Scientist: The target is a DUF3219 domain-containing protein from Bacillaceae, possibly just one domain of it: MSEQVIINGYTIETESLNERKAPETNQLILELQFKVKHEDYHEVTTLLYKNDFTVEVPTRGIKCNANISNYSTSVTNLYEKDSVGTFKLELIEK

The starting design is a nanobody: QWQLVESGGGLVQAGGSLRLSCTASGFGYRIYDAGWYRQTAGNEREWVAFIDHESRTEYADSVKGRFTISRDNAKNTVYLQMNSLKPEDTAVYYCAADLLPDGIANFYWGQGTPVTVSS

Folding the sequences together gives this model.
Amino acid sequence: MSEQVIINGYTIETESLNERKAPETNQLILELQFKVKHEDYHEVTTLLYKNDFTVEVPTRGIKCNANISNYSTSVTNLYEKDSVGTFKLELIEK
Amino acid sequence: QWQLVESGGGLVQAGGSLRLSCTASGFGYRIYDAGWYRQTAGNEREWVAFIDHESRTEYADSVKGRFTISRDNAKNTVYLQMNSLKPEDTAVYYCAADLLPDGIANFYWGQGTPVTVSS
Repeated sequence: MSEQVIINGYTIETESLNERKAPETNQLILELQFKVKHEDYHEVTTLLYKNDFTVEVPTRGIKCNANISNYSTSVTNLYEKDSVGTFKLELIEK
Repeated sequence: QWQLVESGGGLVQAGGSLRLSCTASGFGYRIYDAGWYRQTAGNEREWVAFIDHESRTEYADSVKGRFTISRDNAKNTVYLQMNSLKPEDTAVYYCAADLLPDGIANFYWGQGTPVTVSS
């Protein structure tokens, strides 16, 4: 059963979700991994490039404002029409 | 090594135009997706425009119709054409891009180029 992370109203079904605190600032950090189909790539990357998020994790009672601290994608899979890319995303609370 | 380098900033009168450039340098690094952002003193960095690998574009409402993002893949460069500039467009402009050294894109920021629009 996957946990959902909602970013600016966009729902992500995560393969993994970890939370921790930044060591000096105590800011919440969310680390998530999820799959994106080729046809959804533009919508997801447009969302992420805006880099100003309201983030909700209902299963954990989290609601915060956040920015990206890091992300990476598997780009070779995203060129193929039936492929699924993997996004690894790190969000840090403002 | 590699870097994203912005250029083309400067002082311009209101109503004028500027073209900003963002070039990725470093052997093997190629721009995949890219965006432009701007920041004024005391404020958070604001997204301005986005261009994806297939040259599909998106713009912030505040710049639609005035700014155009484009790319030249042969030059590994992304541009921001800024027309009908207003004093409110005064900011340090940053590019950011996913760079493809080994087929896995990682996100990087440039160092910024200042733009001042005088009234």

How does it sit on the target?

Colleague: Everything here is a computational estimate, the structures as much as the gains, losses and ties, and nothing is measured. Numbering is sequential along each chain, with no antibody scheme.

The binder's CDR2 lies against a target helix, with Phe50 on target His42, Thr45, Thr46 and Tyr49. In CDR1, Asp33 hydrogen-bonds to target Tyr41, while CDR3 pairs backbone to backbone with target Thr73 and Val75. From the framework, Tyr37 and Trp47 meet target Tyr49 and Lys50, and Glu44 forms a salt bridge with target Lys94. This design is the reference until a substitution in the binder improves on it.

Scientist: What does Glu58Tyr do in the first round?

Colleague: Computed binding goes down sharply. Glu58, in CDR2, hydrogen-bonds to target His42 and rests against target Thr46, whereas the variant has no reliable placement. A bulky ring may be unable to replace the carboxylate beside that histidine.

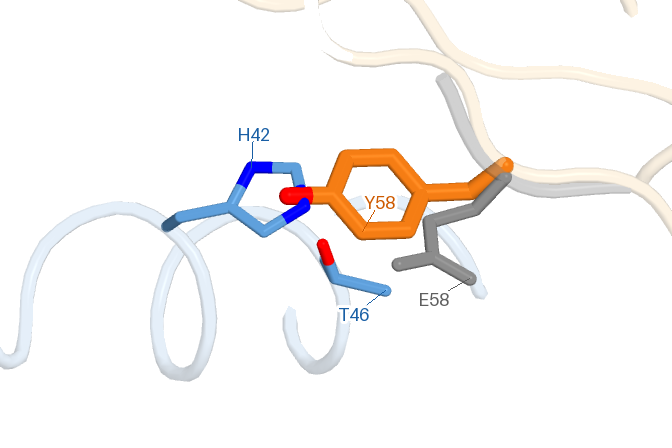
Glu58Tyr is overlaid on the earlier design's pose, with the old side chain gray, the new one orange, and target His42 and Thr46 blue. Here and below, any dashes link polar atoms that lie close in one sampled model; the text counts only contacts that most of the models share.

Scientist: What about Gly35Ile, in CDR1?

Colleague: It is a far poorer predicted binder. Gly35 only grazes target Tyr49, and with isoleucine no dependable complex emerges. There is probably too little room for a branched side chain.

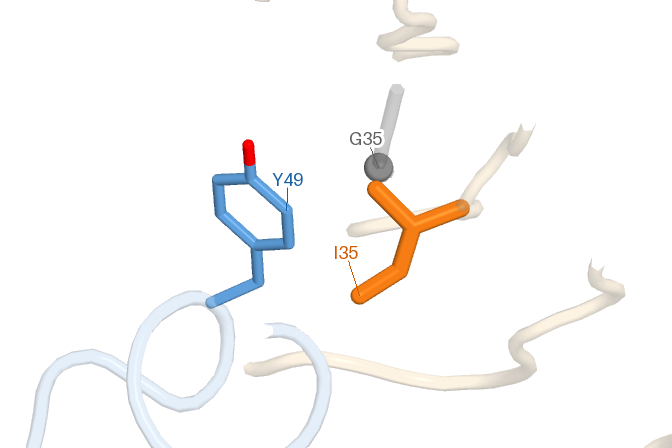
Gly35Ile is shown with target Tyr49.

Scientist: And His53Val, in CDR2?

Colleague: Predicted affinity is about the same, so the reference stands. Valine still touches target Tyr79 but cannot make histidine's hydrogen bond to it. Binder Asp33 now bonds to that tyrosine, and binder Asp52 and Glu54 lean on it, which may compensate.

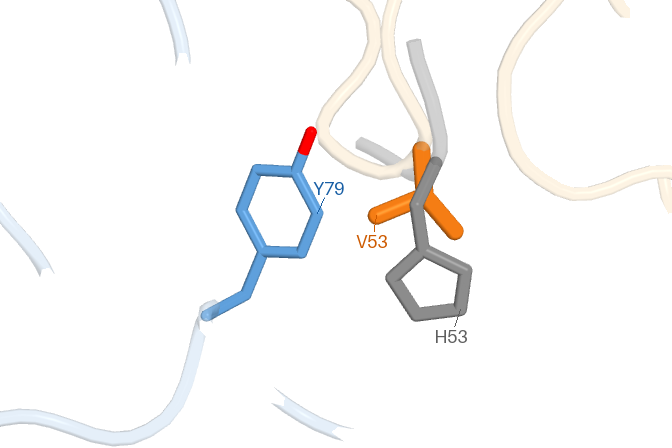
His53Val is shown with target Tyr79.

Scientist: How does Asp98Thr, in CDR3, fare?

Colleague: The modelled interface improves, and this becomes the reference. Threonine keeps the hydrogen bonds to target Tyr49 and Tyr71, though not the packing against the latter, and binder Phe107 gains contact with target Ile68. A neutral hydroxyl plausibly costs less to bury among these rings than a charged carboxylate.

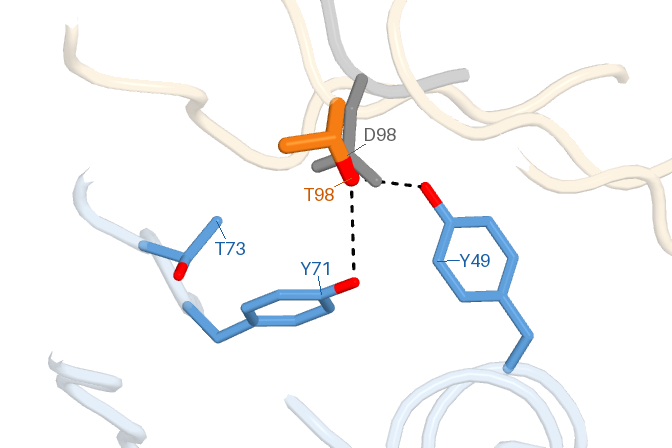
Asp98Thr appears with target Tyr49, Tyr71 and Thr73.

Scientist: With Thr98 in place, what comes of Asp33Asn?

Colleague: Predicted affinity decreases steeply. Asp33 hydrogen-bonds to target Tyr41 and lies against both it and target Tyr49; the variant cannot be placed with confidence. Since asparagine is nearly the same size, the charge or hydrogen-bonding pattern seems to matter.

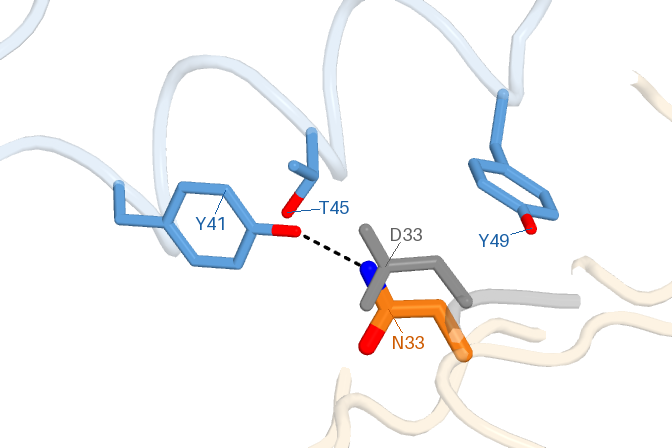
Asp33Asn appears with target Tyr41, Thr45 and Tyr49.

Scientist: What happens with His53Phe?

Colleague: Computed binding holds roughly level, and histidine stays. In this reference His53 touches target Tyr41. Phenylalanine instead meets target Tyr79, through packing and a backbone hydrogen bond, while binder Tyr32 and Asp33 gain hydrogen bonds to the same target loop. Extra contacts need not add up to an advantage.

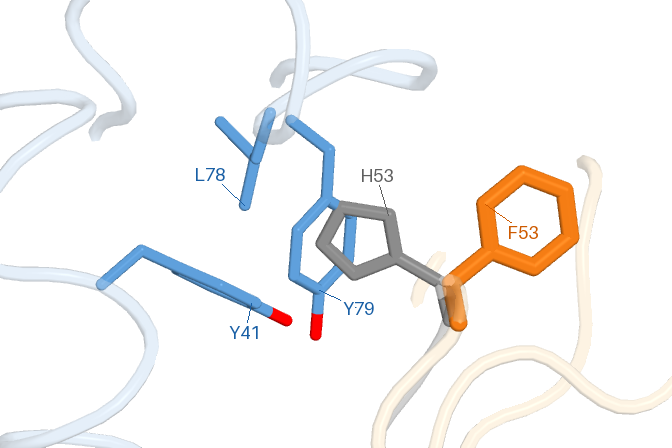
His53Phe is drawn with target Tyr41, Leu78 and Tyr79.

Scientist: And Phe107Arg, in CDR3?

Colleague: It underperforms in silico. Phe107 lies against target Tyr49, Ile68 and Tyr71. Arginine keeps both tyrosines and adds hydrogen bonds to the backbone of target Leu48 and Tyr71, but loses the isoleucine. The new bonds may not repay the lost nonpolar contact and the cost of partly burying a charge.

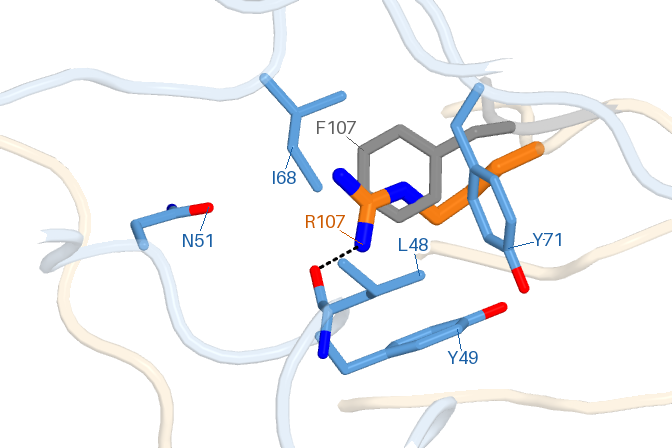
Phe107Arg is drawn with target Leu48, Tyr49, Asn51, Ile68 and Tyr71.

Scientist: What does Tyr32Phe do in CDR1?

Colleague: Computed binding goes up, so Phe32 joins Thr98 in the reference. Either ring sits against target Tyr41 and Val75, and elsewhere binder Phe107 picks up target Asn51. The tyrosine hydroxyl has no hydrogen bond to the target, so removing it may make the ring easier to bury.

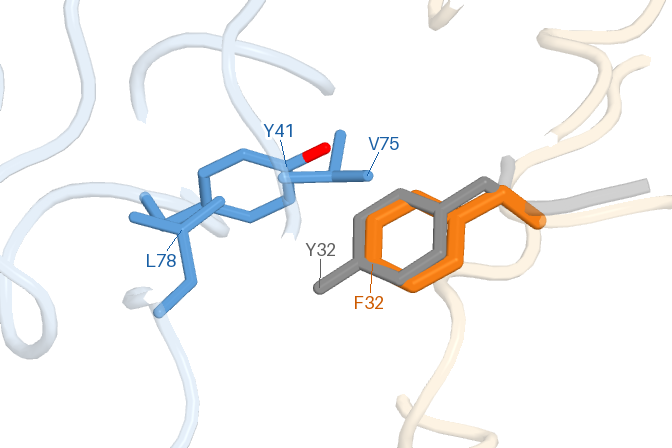
Tyr32Phe is shown with target Tyr41, Val75 and Leu78.

Scientist: How about Phe50Gln?

Colleague: The modelled interface deteriorates badly. Phe50 spans target His42, Thr45, Thr46 and Tyr49, and glutamine leaves the binder without a trustworthy pose. A flexible, polar side chain is probably a poor substitute for a broad ring on this helix face.

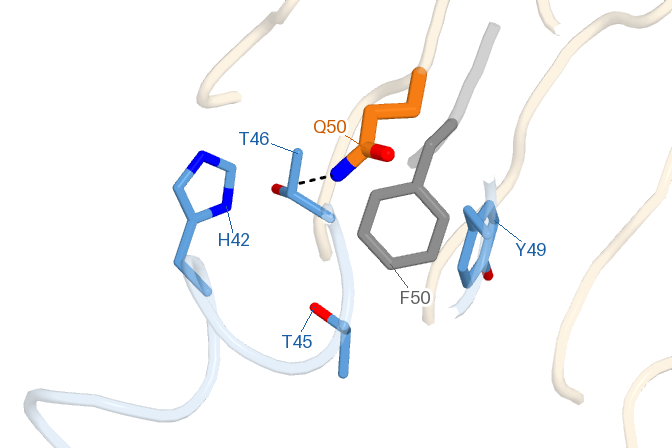
Phe50Gln is shown with target His42, Thr45, Thr46 and Tyr49.

Scientist: What is the effect of Ile104Leu, in CDR3?

Colleague: It is roughly a tie in silico and is not kept. Isoleucine only brushes target Asn70, Tyr71 and Ser72, while leucine settles against that serine. The backbone pairing also slides: binder Gly103 moves from target Thr73 to Val75, and binder Ala105 from target Tyr71 to Thr73, the arrangement seen in the starting design. Binder Thr98 trades its hydrogen bond to target Tyr71 for packing.

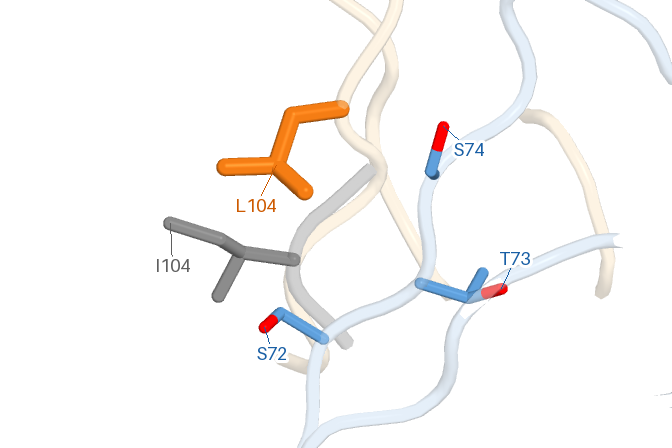
Ile104Leu appears with target Ser72, Thr73 and Ser74, the old binder overlaid on the new pose.

Scientist: And Pro101Tyr, in the same loop?

Colleague: Predicted affinity increases, and Tyr101 is carried forward with Phe32 and Thr98. Neither proline nor tyrosine makes lasting contact with the target. Binder Gly103, Ala105 and Thr98 shift just as in the previous round, where that brings no gain, so the contacts do not explain this result. An effect on the loop's shape is possible.

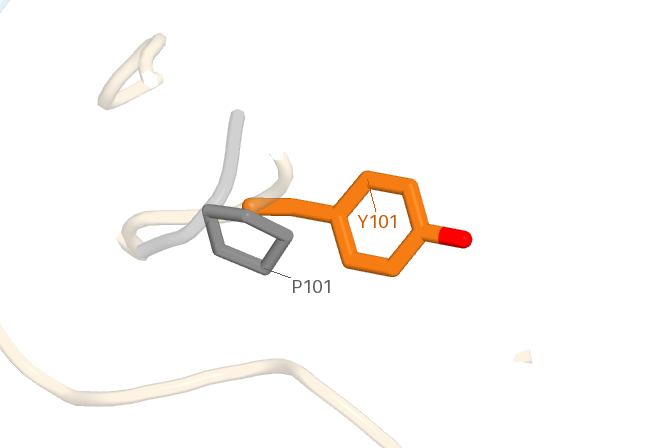
Pro101Tyr is shown with no target residue near enough to draw.

Scientist: On that reference, what does His53Leu give?

Colleague: A poorer predicted binder. His53 touches target Tyr41, but leucine finds no stable partner, and binder Asp52 stops packing against target His42. Valine and phenylalanine both reach target Tyr79 on earlier references, so the trouble may be lost contact rather than nonpolar character.

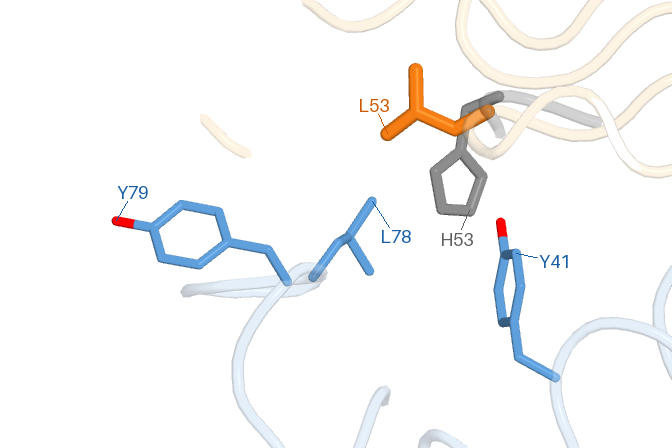
His53Leu is drawn with target Tyr41, Leu78 and Tyr79.

Scientist: What about Phe32Met?

Colleague: Predicted affinity hardly moves, and Phe32 remains. The ring now covers target Tyr41, Val75 and Leu78. Methionine keeps only the leucine, which binder His53 also comes to touch. The position appears to accept a nonpolar side chain without a ring.

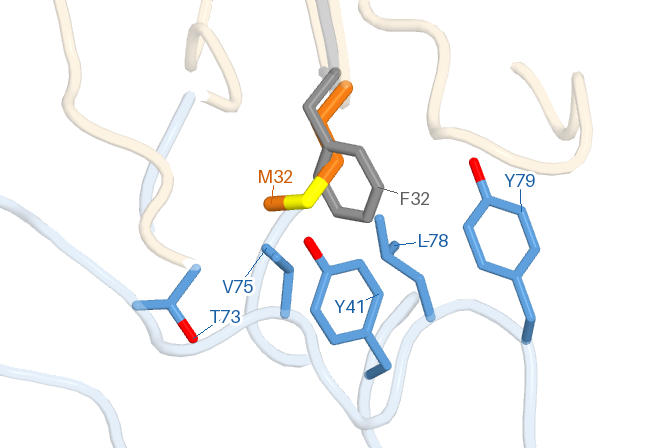
Phe32Met is drawn with target Tyr41, Thr73, Val75, Leu78 and Tyr79.

Scientist: How does Phe107Arg fare on the present reference?

Colleague: Computed binding is essentially unchanged this time, so phenylalanine stays. Arginine preserves the packing against target Tyr49 and Tyr71 and the backbone pairing with the latter, and adds a hydrogen bond to the backbone of target Leu48. Here Phe107 has no contact with target Ile68 to lose, which may be why the same substitution comes out differently.

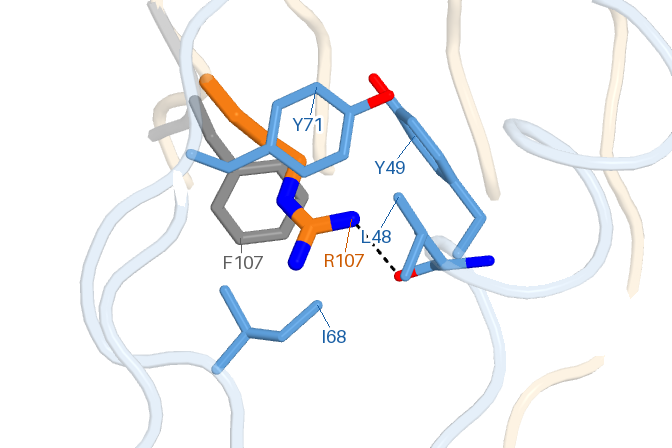
Phe107Arg is shown with target Leu48, Tyr49, Ile68 and Tyr71.

Scientist: And Phe107Glu?

Colleague: That underperforms in silico by a wide margin. Glutamate holds on to target Tyr71 but loses target Tyr49, which both phenylalanine and arginine reach. Binder Glu44 also stops packing against target Lys94. A shorter, negative side chain probably covers these rings poorly and is costly to strip of water.

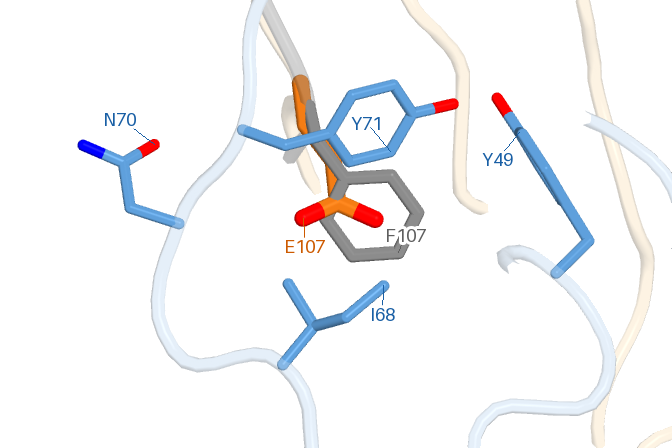
Phe107Glu is shown with target Tyr49, Ile68, Asn70 and Tyr71.

Scientist: What does Asp33Phe do?

Colleague: Computed binding goes down a long way. The ring lies against target Tyr41, Thr45 and Tyr49, but aspartate's hydrogen bond to target Tyr41 is gone, and binder Leu100 loses target Val75. New contacts, including a hydrogen bond from binder His53 to target His38, apparently cannot make up for that.

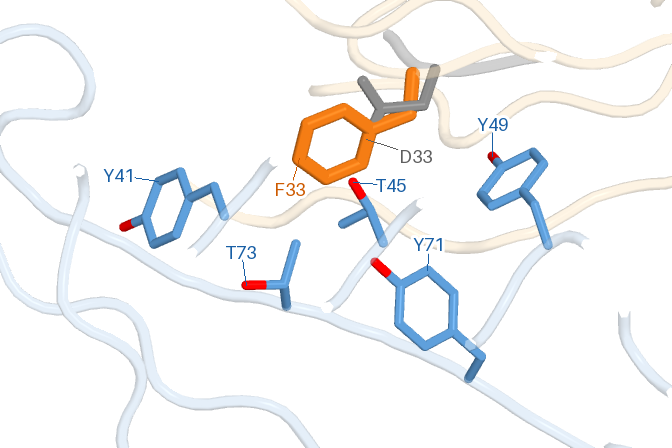
Asp33Phe appears with target Tyr41, Thr45, Tyr49, Tyr71 and Thr73.

Scientist: How about Arg56His, in CDR2?

Colleague: It is a comparable predicted binder, and the reference stands. Both side chains rest against target His42, and binder Trp47 gains contact with target Tyr49. Arginine's length and charge seem dispensable here.

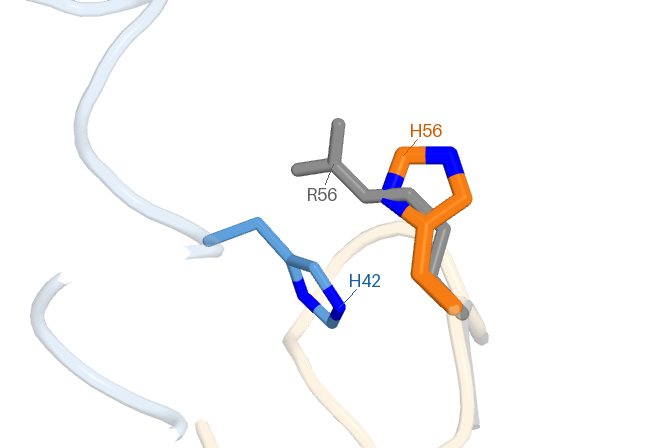
Arg56His appears with target His42.

Scientist: What does Asp33Asn do with Phe32 and Tyr101 present?

Colleague: Predicted affinity decreases, though less severely than before. Asparagine keeps the backbone hydrogen bond and packing with target Tyr49, but loses both the hydrogen bond and the packing with target Tyr41. As with phenylalanine, this suggests that the carboxylate's bond to that tyrosine is what matters.

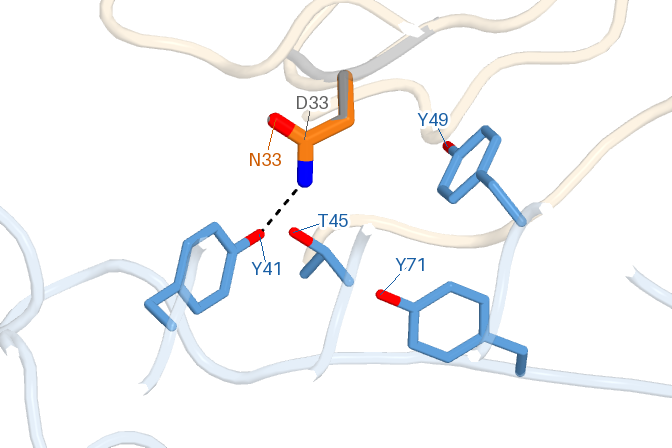
Asp33Asn is drawn with target Tyr41, Thr45, Tyr49 and Tyr71.

Scientist: And Phe50Ile?

Colleague: The modelled interface deteriorates. Isoleucine still covers target Thr45, Thr46 and Tyr49 but falls short of target His42, while binder Asp33 gains target Thr45. Together with the larger loss for glutamine, this suggests that nonpolar character does part of the job and the ring's reach does the rest.

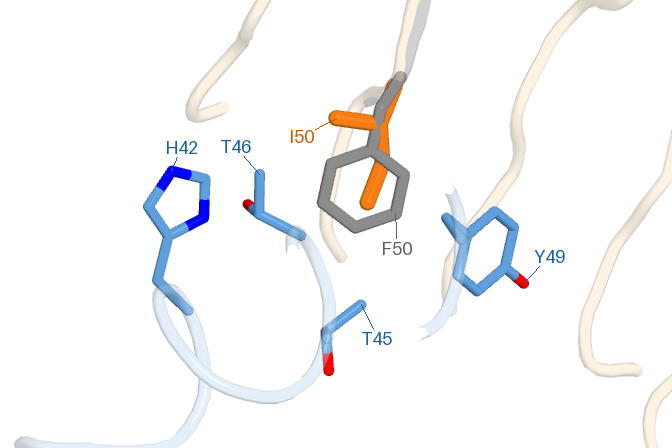
Phe50Ile is drawn with target His42, Thr45, Thr46 and Tyr49.

Scientist: Which design comes out best overall?

Colleague: Tyr32Phe/Asp98Thr/Pro101Tyr is a far better predicted binder than the start, with a confidently modelled interface. Its sequence is: QWQLVESGGGLVQAGGSLRLSCTASGFGYRIFDAGWYRQTAGNEREWVAFIDHESRTEYADSVKGRFTISRDNAKNTVYLQMNSLKPEDTAVYYCAATLLYDGIANFYWGQGTPVTVSS

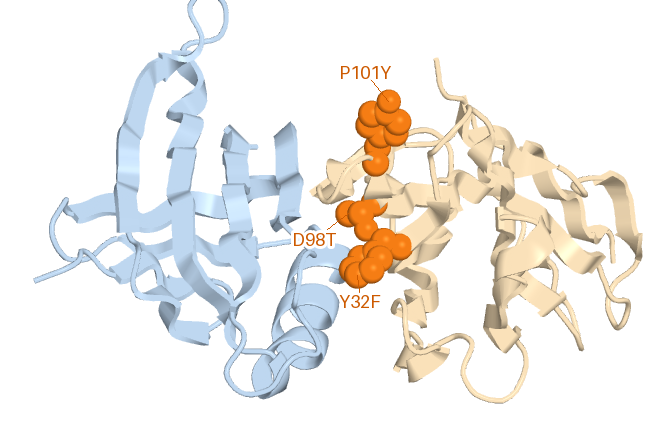
The whole final complex has the target pale blue and the binder pale orange, with the Tyr32Phe/Asp98Thr/Pro101Tyr side chains as orange spheres.

Scientist: So what does this target want from a binder?

Colleague: The predictions favor nonpolar cover for its helix and tyrosines, with well-placed polar partners. On the binder, that means a broad ring at 50, aspartate at 33 for target Tyr41, glutamate at 58 for target His42, and glycine at 35. Binder position 107 should reach both target Tyr49 and Tyr71, as phenylalanine does, with arginine tolerated in only one setting.

They also favor phenylalanine or methionine over tyrosine at binder position 32, neutral threonine at 98, and, for unclear reasons, tyrosine at 101, in a CDR3 that pairs with the target's backbone. Binder positions 53, 56 and 104 allow some variation, though leucine at 53 is disfavored. What to avoid in the binder is bulk at 35, tyrosine at 58, a polar or smaller replacement for Phe50, a negative charge at 107, and any loss of the carboxylate at 33, even to asparagine.